Edits to a minibinder against Xanthomonas integrase

The target is integrase from Xanthomonas, and the sequence shown may be one domain of it. The binder is a minibinder of 73 residues. Every structure and every effect reported here is computed, not measured: each verdict rests on how a structure prediction model scores the interface.

Target sequence: MRKIMALVTQNMPPQKAWHTSIADIGRFEGVADVRDPEGFLGELNRFLNEKLEQAPVKEDVAATLQSKARALVAEKRWEPGRTEIQKGRIALLEEFESPHNLSPERFAKLSLKSRQQIYRDIASRRLLAISAGSRKQRIPDWQLNEAPLALTQTVFKRFPELDSWTVYNILSSPLDALDGSSPVQKVTLGNVGNIADVVLNELGFQ

Starting binder, the first parent sequence: MRFEVLERVLRRIRRQARRRGISRKKVERIALLVIYVFASSEDDPSYNFVVWYDGIGVKVNVSPKDNVFVRFL

Structure prediction before any mutation:
Amino acid sequence: MRKIMALVTQNMPPQKAWHTSIADIGRFEGVADVRDPEGFLGELNRFLNEKLEQAPVKEDVAATLQSKARALVAEKRWEPGRTEIQKGRIALLEEFESPHNLSPERFAKLSLKSRQQIYRDIASRRLLAISAGSRKQRIPDWQLNEAPLALTQTVFKRFPELDSWTVYNILSSPLDALDGSSPVQKVTLGNVGNIADVVLNELGFQ
Amino acid sequence: MRFEVLERVLRRIRRQARRRGISRKKVERIALLVIYVFASSEDDPSYNFVVWYDGIGVKVNVSPKDNVFVRFL
């Protein structure tokens, strides 16, 4: 079964599975084929605003969105522009290929460790590596520094369920809670625990 | 992907867009693109992707345990 079906059915209340009509959500942009496309976009935005500002029953949300999606599907198919999707994929690949994301061989050389030790550290989650498809792993170079490495290991230890990309994204990104600095820029050996708390709060941990 | 997770992603997108002064129309288009990618993605445990619209890039990352991270590029 396609991910779209799994997405809708797994997370919806049992009373109503939201069909693969969500797979045609891109047809919201093709709403021009509906008699009132601006009206539909306005309704969707108002619906989303209500959900974000209220604590509504989840079943009501799923049914409402499914109803509006079905109305759009009945008229015409739409796909988002391939340029928009391809730009996103390119941006992600460019981040993975950043010079700051080192090959295991290069990281081993700079850290004065064997490649075997690097692979062991990755496997034991003493070292963060990211992967993209069949490409070789890349190791963020902040881990050559003691405090950012300690922060990375602390996050892995506190939350062993976090995947490598999630840890990479939160630790490398500017956060409002850190005044526009990233966790790896802000961390010192004296504040590892405090920075880890900020990171976890940003991810929604209590 | 759970619908509750998508709601959280969209809420974070709207909140951050408001702080950046991004028009409601652009936010709606970005939200539709995010919904489309979630609905059409392979079951990647990380759900790690970027959408791009009208010069605005938005990175979305959802962990296997439904932790949500959203950042405008």
């Amino acid at each position: 079964m396609r991910k779209i079906m799994a997405l809708v059915t797994q997370n919806m209340p049992p009373q109503k599975a939201w069909h693969t009509s969500i797979a045609d959500i891109g047809r919201f942009e093709g709403v021009a084929d509906v008699r009132d496309p601006e009206g539909f976009l306005g309704e969707l935005n108002r619906f989303l605003n209500e959900k974000l500002e209220q604590a509504p029953v989840k079943e009501d949300v799923a049914a409402t969105l499914q109803s509006k999606a079905r109305a759009l599907v009945a008229e015409k198919r739409w796909e988002p522009g391939r340029t928009e999707i391809q730009k996103g994929r390119i941006a992600l690949l460019e981040e993975f290929e950043s010079p700051h994301n080192l090959s295991p061989e290069r990281f081993a050389k700079l850290s004065l460790k064997s490649r075997q030790q690097i692979y062991r550290d990755i496997a034991s989650r003493r070292l963060l590596a990211i992967s993209a498809g069949s490409r070789k792993q890349r190791i963020p170079d902040w881990q050559l520094n003691e405090a950012p490495l300690a922060l990375t290991q602390t996050v892995f230890k506190r939350f062993p369920e976090l995947d490598s990309w999630t840890v990479y994204n939160i630790l490398s990104s500017p956060l409002d809670a850190l005044d526009g600095s990233s966790p790896v820029q802000k961390v010192t050996l004296g504040n590892v625990g405090n920075i880890a708390d900020v990171v976890l709060n940003e991810l929604g941990f209590q | 992907m759970r619908f509750e997770v998508l709601e959280r992603v969209l809420r974070r997108i709207r909140r951050q867009a408001r702080r950046r002064g991004i028009s409601r129309k652009k936010v709606e288009r970005i939200a539709l693109l995010v919904i489309y990618v979630f609905a059409s993605s392979e079951d990647d445990p990380s759900y790690n992707f970027v959408v791009w619209y009208d010069g605005i890039g938005v990175k979305v990352n959802v962990s296997p345990k439904d932790n949500v991270f959203v950042r405008f590029l």

1. Is there any predicted binding benefit from Ser63Pro in the binder? None; the edit is a predicted liability, and the parent sequence stays as it is. Ser63 sits on the binder's second strand, where its small side chain rests against Thr166 of the target. With proline there, the model no longer places the residue with confidence, so no new contact can be read. A likely reason is that proline's ring stiffens the backbone and removes its N-H, which suits a strand poorly.

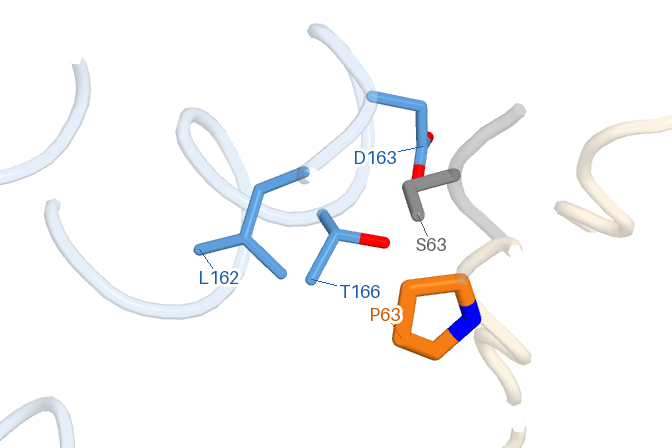
Close-up of Ser63Pro near target residues Leu162, Asp163 and Thr166, with the old side chain in gray, the new one in orange and the target's residues in blue. Only one of the repeated predictions is pictured each time, with dashes for its possible hydrogen bonds; the text goes by what most predictions agree on, which may be fewer bonds.

2. Would ordering Lys59Phe give a better binder than the parent sequence? Yes, a far better one, by prediction, and this variant becomes the new parent sequence. Lys59, on strand 2, forms a salt bridge with the target's Glu95 and a hydrogen bond with its Asn169. Phe59 gives up both and lies against Leu92, Trp165 and Asn169 instead. The gain probably reflects a flat, nonpolar ring suiting Leu92 and Trp165 better than a charged chain does. The pose also shifts: binder Asn48 gains a hydrogen bond to Asp163, Trp52 reaches Ala91 and Phe69 reaches Leu175, while Phe3 and Glu4 on helix 1 lose their contacts.

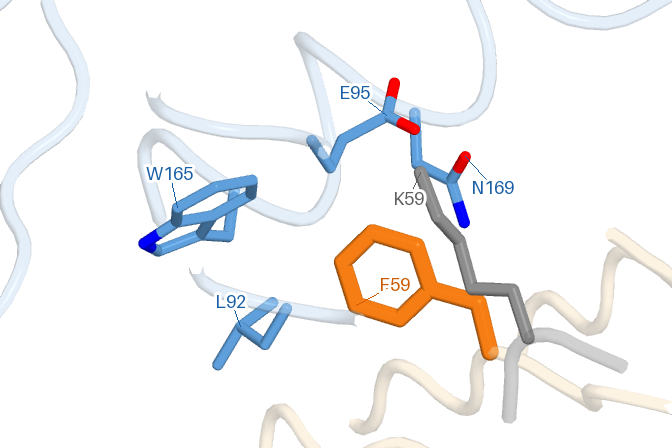
Close-up of Lys59Phe with target residues Leu92, Glu95, Trp165 and Asn169.

3. If Glu7Gln were the only difference from the parent sequence, would predicted binding remain the same? Yes, about the same, so the parent sequence is kept. Glu7 lies on helix 1 and has no lasting contact with the target. Gln7 settles against the target's Leu52, and elsewhere the binder's Leu32 comes to rest on Trp78. Neither contact brings a predicted gain. Glutamine is close to glutamate in size but uncharged, so the result suggests that a charge at this position matters little.

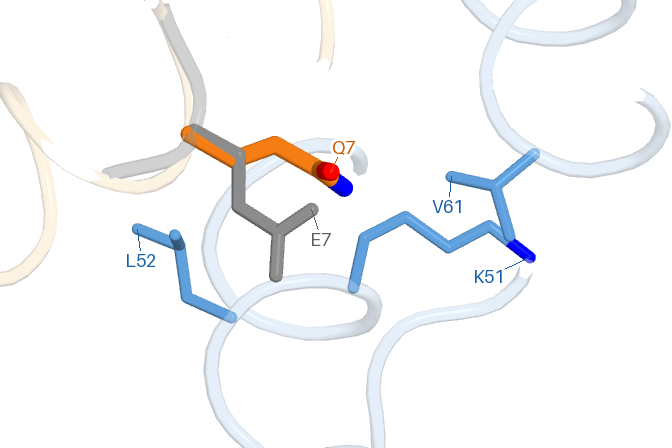
Close-up of Glu7Gln with target residues Lys51, Leu52 and Val61, the old binder laid onto the new pose.

4. Does combining Arg24Leu, Leu33Arg, Trp52Leu and Val68Lys leave predicted binding unchanged? No, it goes down by a large margin, and the parent sequence stands. In the parent, Leu33 on helix 2 covers the target's Trp78 and Glu84, and Trp52 on strand 1 covers Lys87 and Ala91. Val68 only grazes Glu202 and Leu203, and Arg24 has no steady partner. None of the four new side chains is placed with confidence. Losing nonpolar surface at 33 and 52 may contribute, but the four edits came together and the blame cannot be divided.

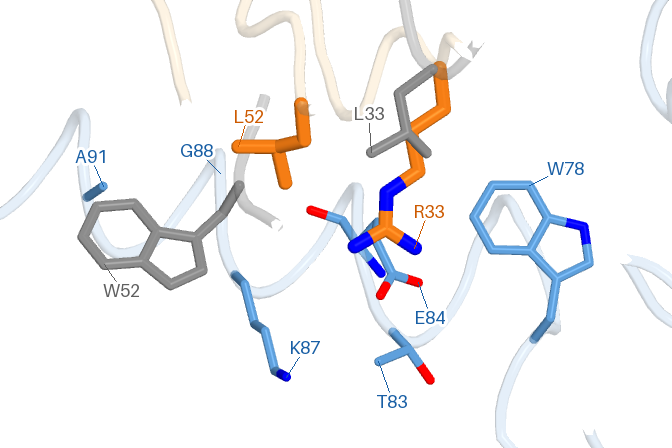
Close-up of Leu33Arg and Trp52Leu with target residues Trp78, Thr83, Glu84, Lys87, Gly88 and Ala91, the variant laid onto the earlier design's pose.

5. Does the set Arg18Tyr, Leu32Val, Ser46Asn and Asn61Gly reduce the binder's predicted affinity for the target? Yes, it reduces it greatly, so nothing is carried forward. Of the four original residues, Asn61 on strand 2 is the most engaged: it rests on the target's Thr166 and Asn169 and hydrogen-bonds to Asn169. Leu32 and Ser46 make only light contact, with the target's Phe28 and Asp163, and Arg18 makes none that lasts. The new residues have no reliable placement. Glycine has no side chain to replace what Asn61 offers, which may be part of the loss, though the other three edits are not ruled out.

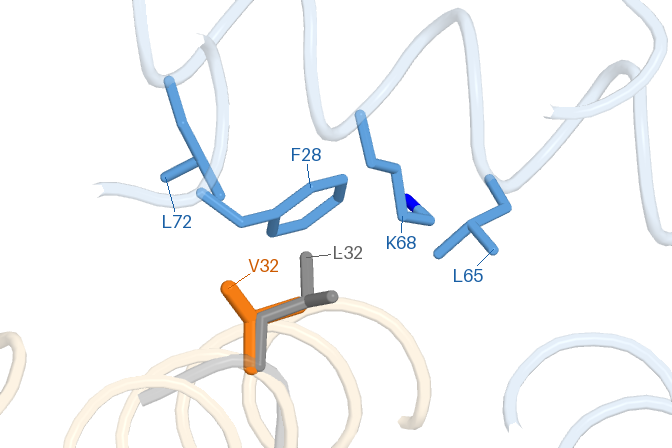
Close-up of Leu32Val with target residues Phe28, Leu65, Lys68 and Leu72, the variant laid onto the earlier design's pose.

6. Is there any predicted benefit to binding from Arg18Gln plus Phe59Met? No; together they are a predicted liability, and the parent sequence remains. Position 18 has no steady target contact before or after. At position 59 the change is visible: Phe59 touches Leu92, Trp165 and Asn169, while Met59 touches Glu95 and Asn169. Methionine is nonpolar but not aromatic, and here it loses both of the target's large nonpolar partners. That loss is the likelier explanation, though the pair was not separated.

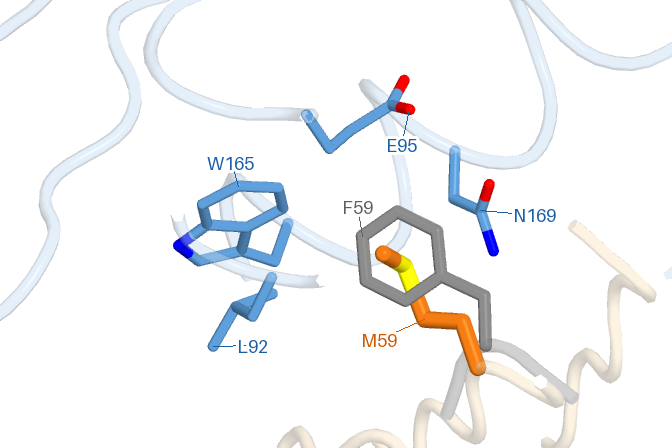
Close-up of Phe59Met with target residues Leu92, Glu95, Trp165 and Asn169.

7. Would ordering Tyr47Ile give a better binder than the parent sequence? Yes, a better one is predicted, and the variant becomes the new parent sequence. Tyr47 is on strand 1, next to Asn48, but has no steady contact with the target, and neither does Ile47. The pose shifts, yet no listed contact accounts for the gain. The effect may arise within the binder itself; the contacts cannot settle that.

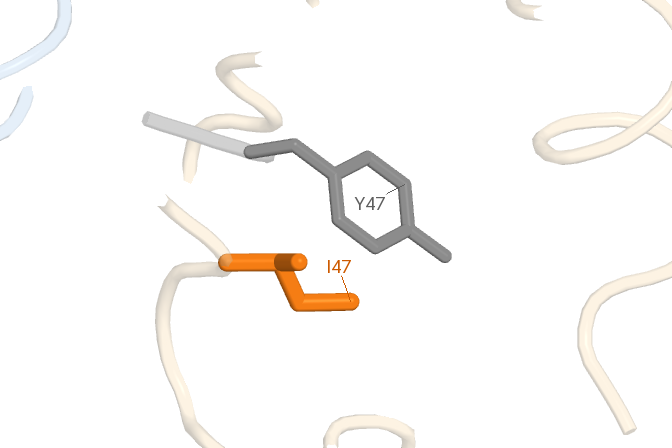
Close-up of Tyr47Ile, where no target residue is close enough to be drawn.

8. If Glu28Gln and Phe69Tyr were the only differences from the parent sequence, would predicted binding remain the same? Yes, roughly the same, and the parent sequence is kept. Phe69, on strand 3, rests on the target's Asn169, Ile170, Ser173 and Leu175. Tyr69 keeps Asn169 and Ile170, adds Gln206 and hydrogen-bonds to Ser173, but no longer reaches Leu175. Gln28 merely brushes the target's Glu29 and Gly30. Elsewhere, Arg12 and Arg15 engage Gln206, while Arg12's hydrogen bond to the backbone of Glu202, Arg19's salt bridge with Asp176 and Trp52's contact with Ala91 disappear. The gains and losses plausibly offset each other.

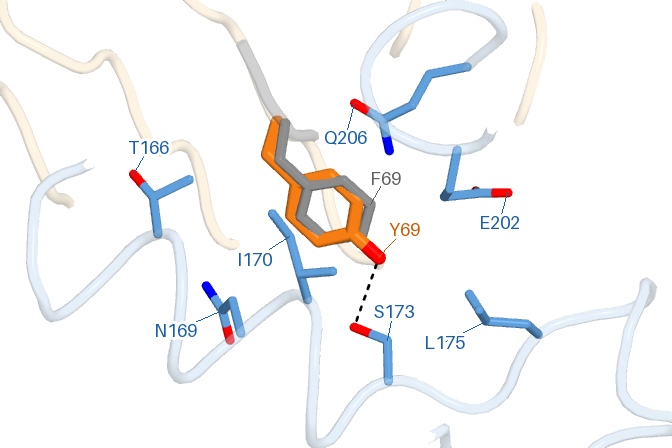
Close-up of Phe69Tyr with target residues Thr166, Asn169, Ile170, Ser173, Leu175, Glu202 and Gln206.

9. Does pairing Val37Met with Phe59Leu leave predicted binding unchanged? No, it goes down, and the parent sequence stays. Leu59 keeps only Asn169 of the three target residues that Phe59 covers, losing Leu92 and Trp165. Val37, on helix 2, grazes the target's Ile85, and Met37 has no steady contact. Asn48 trades its hydrogen bond to Asp163 for one to Asn169, and Arg71 loses its salt bridge with Glu95 and its hydrogen bond to Asn169. Leucine is nonpolar but smaller than phenylalanine, which may be why it covers less, although Val37Met could also play a part.

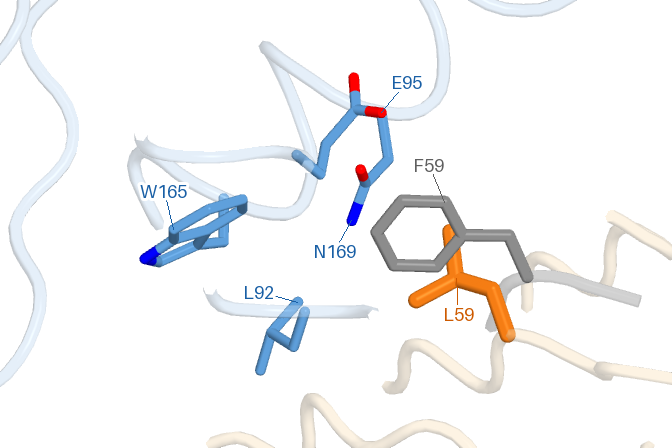
Close-up of Phe59Leu with target residues Leu92, Glu95, Trp165 and Asn169.

10. Does Val37Ile reduce the binder's predicted affinity for the target? No, it leaves it about as it is, so the parent sequence does not change. Val37 only skims Ile85 of the target, and Ile37 holds no steady contact at all. Both side chains are nonpolar and similar in shape, and so little contact is at stake that a near-neutral result is unsurprising.

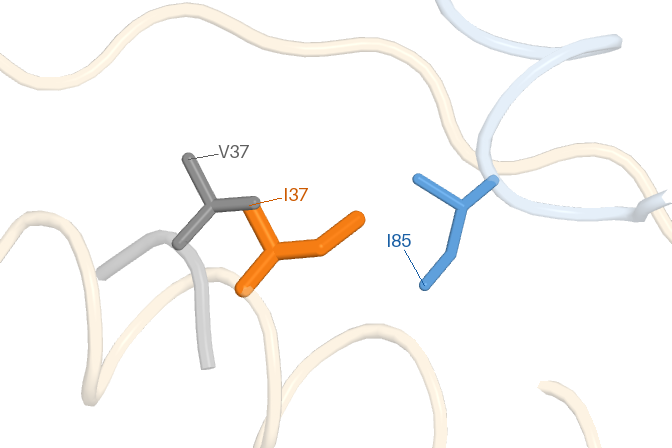
Close-up of Val37Ile with target residue Ile85.

11. Is any binding benefit predicted from Arg14His, Val50Ile, Phe59Leu and Asn67Ser together? None; the set is a severe predicted liability, and the parent sequence stands. Ile50, on strand 1, touches the same Gly88, Ala91 and Leu92 as Val50. Leu59 again keeps only Asn169. On strand 3, Asn67 hydrogen-bonds to the backbone of Leu203; Ser67 loses that bond while resting on Leu203 and Phe205. Position 14 has no steady contact either way. The shorter side chains at 59 and 67 probably hold less of the target, but their shares cannot be separated.

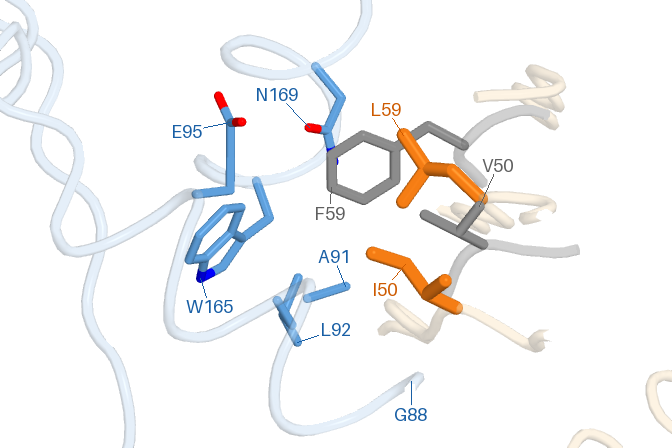
Close-up of Val50Ile and Phe59Leu with target residues Gly88, Ala91, Leu92, Glu95, Trp165 and Asn169.

12. Would ordering Trp52Met with Lys65Leu give a better binder than the parent sequence? Yes, by prediction, and both edits pass into the new parent sequence. Trp52 lies over the target's Lys87 and Ala91; Met52 keeps those and adds Gly88. In the loop before strand 3, Lys65 rests on Glu161, and Leu65 keeps that contact while adding Phe205. Nonpolar leucine is a natural neighbor for Phe205, which may help. Since the edits were made together, neither can claim the gain.

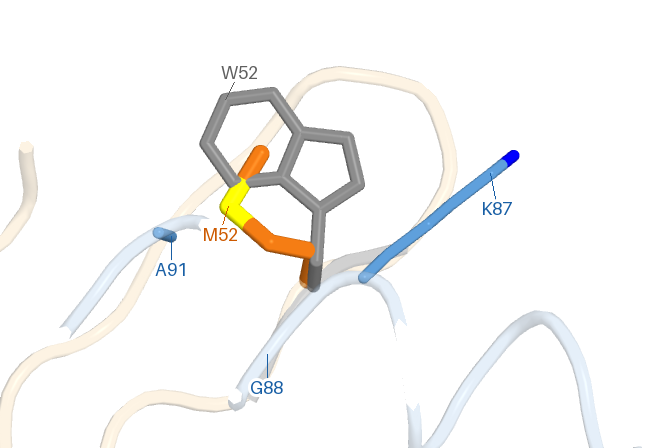
Close-up of Trp52Met with target residues Lys87, Gly88 and Ala91, the old binder laid onto the new pose.

13. If Arg19Asn and Val50Asn were the only differences from the parent sequence, would predicted binding remain the same? No, it would decrease, so the parent sequence is retained. Arg19, on helix 1, forms a salt bridge with the target's Asp176; uncharged Asn19 cannot, and it finds no steady contact. Asn50 still touches Gly88, Ala91 and Leu92, as Val50 does. The lost charge pair is a plausible cause, but a polar side chain at position 50 may matter too.

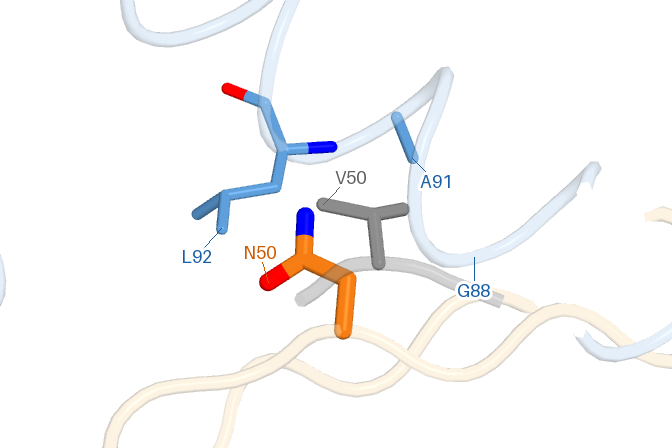
Close-up of Val50Asn with target residues Gly88, Ala91 and Leu92.

14. Does the set Leu32Glu, Val50Ile, Met52Phe and Val68Ile leave predicted binding unchanged? No, it goes down, and the parent sequence stays. Leu32, on helix 2, now rests on the target's Phe28 and Trp78, and Glu32 holds neither. Phe52 keeps Lys87 but loses Gly88 and Ala91. Ile50 preserves all of Val50's contacts, and position 68 remains a glancing touch on Glu202 and Leu203. Replacing a nonpolar side chain with a charged one beside Phe28 and Trp78 is a likely cost, but the set does not isolate it.

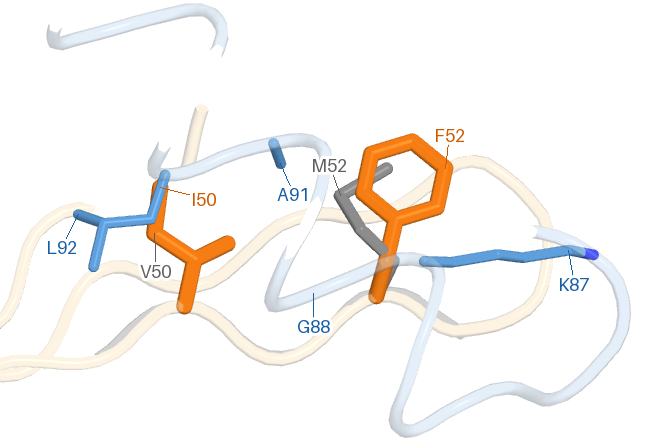
Close-up of Val50Ile and Met52Phe with target residues Lys87, Gly88, Ala91 and Leu92, the old binder laid onto the new pose.

15. Does combining Asp43Glu, Val50Ile, Met52Trp and Phe59Lys reduce the binder's predicted affinity for the target? Yes, it reduces it, and none of the four is kept. Lys59 regains the salt bridge with Glu95 and the hydrogen bond to Asn169, but gives up Leu92 and Trp165. Meanwhile Arg71 loses its own salt bridge with Glu95 and hydrogen bond to Asn169. Trp52 touches only Lys87, Ile50 keeps its usual partners, and position 43 has none. Perhaps the new lysine merely replaces a charge pair that Arg71 already supplies, at the cost of nonpolar contact.

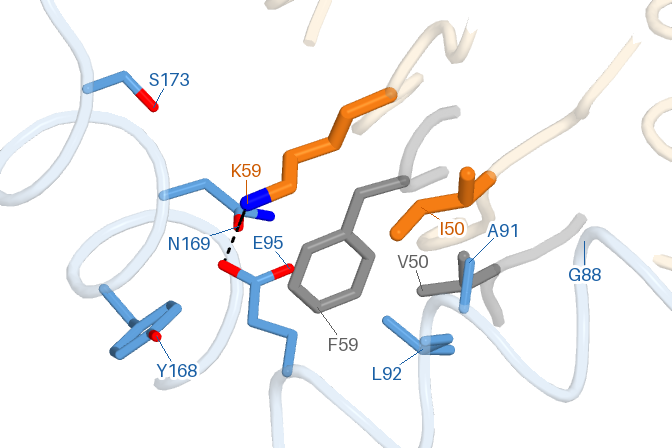
Close-up of Val50Ile and Phe59Lys with target residues Gly88, Ala91, Leu92, Glu95, Tyr168, Asn169 and Ser173.

16. Is there any predicted binding benefit from Phe59Arg? None; it is a predicted liability, and the parent sequence holds. Like lysine, Arg59 forms a salt bridge with Glu95 and a hydrogen bond with Asn169, and like lysine it leaves Leu92 and Trp165. Contacts also vanish elsewhere: Tyr36 with Pro80, Asn48 with Asp163, and Val50 with Ala91. This edit stands alone, so the drop belongs to it, and the likely reason is that charge does not repay the lost nonpolar contact.

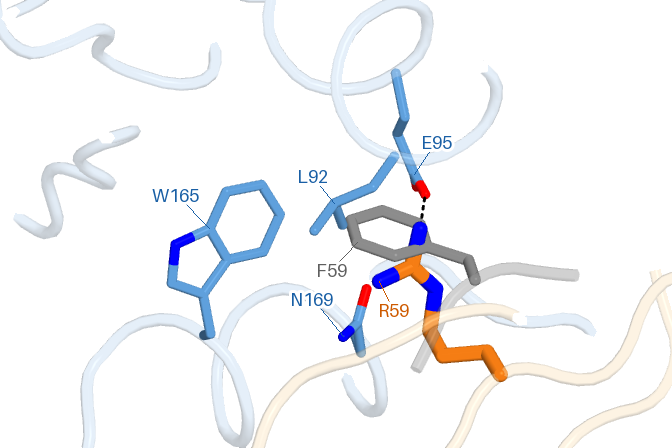
Close-up of Phe59Arg with target residues Leu92, Glu95, Trp165 and Asn169.

17. Would ordering Ser40Gln, Ser46Ala, Val50Ile and Asn61Ser together give a better binder than the parent sequence? Yes, a better one is predicted, and all four edits are carried forward. Ser61 keeps the hydrogen bond to Asn169 and the contact with Thr166. Ala46 still rests on Asp163, and Ile50 still covers Gly88, Ala91 and Leu92. Gln40 loses Ser40's contact with the target's Met1. Elsewhere, Phe3 gains Leu65 and Phe69 loses Glu202. The contacts are largely preserved rather than improved, so they do not explain the gain, and no single edit can be credited.

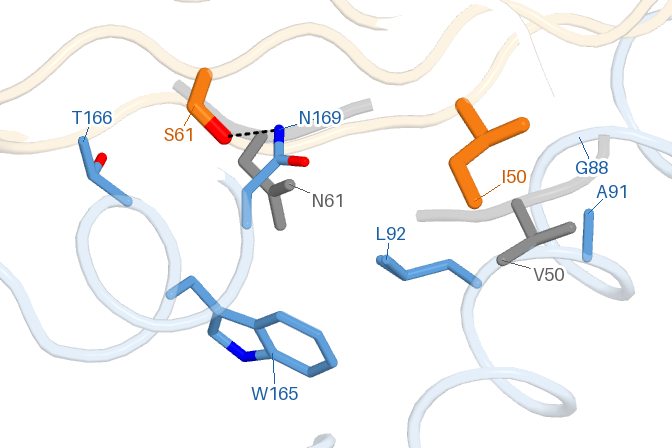
Close-up of Val50Ile and Asn61Ser with target residues Gly88, Ala91, Leu92, Trp165, Thr166 and Asn169.

This last variant is the overall best, predicted to be far better than the starting binder. It carries Ser40Gln, Ser46Ala, Tyr47Ile, Val50Ile, Trp52Met, Lys59Phe, Asn61Ser and Lys65Leu.

Final binder: MRFEVLERVLRRIRRQARRRGISRKKVERIALLVIYVFAQSEDDPAINFIVMYDGIGVFVSVSPLDNVFVRFL

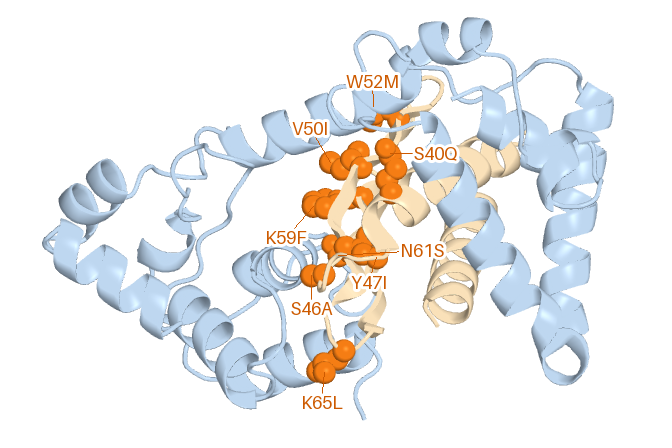
The whole final complex, with the target in pale blue, the binder in pale orange and the side chains that differ from the start shown as orange spheres.

What does this target want from a binder? The predictions speak most clearly at position 59. They favor phenylalanine there, against Leu92, Trp165 and Asn169 of the target. Arginine alone is predicted to be worse, and lysine is worse in the one direct swap; methionine, leucine and a return to lysine also fall short, though in company with other edits.

Around that center, the predictions favor nonpolar side chains at 50, facing Gly88, Ala91 and Leu92, and at 52, over Lys87 and Ala91. Isoleucine at 50 appears in both better and worse variants, so its own effect is open. Methionine at 52 and leucine at 65 arrive together in a better variant. On helix 2, Leu32 and Leu33 meet Trp78, and the variants that put a charge at either position are predicted to be worse, though never with that edit alone.

Polar and charged side chains have their place at the rim. In the final model Arg19 pairs with Asp176, Arg71 with Glu95, Arg29 with Glu75 and Glu4 with Lys58, while Asn67 hydrogen-bonds to the backbone of Leu203. Position 61 seems to accept asparagine or serine, both of which hydrogen-bond to Asn169.

What is best avoided? The predictions disfavor proline at 63 and charge at 59. They also advise caution, with less certainty, about glycine at 61, serine at 67 and the loss of Arg19. Finally, Tyr47Ile is a reminder that an edit with no steady target contact can still shift the prediction, for reasons the contacts do not show.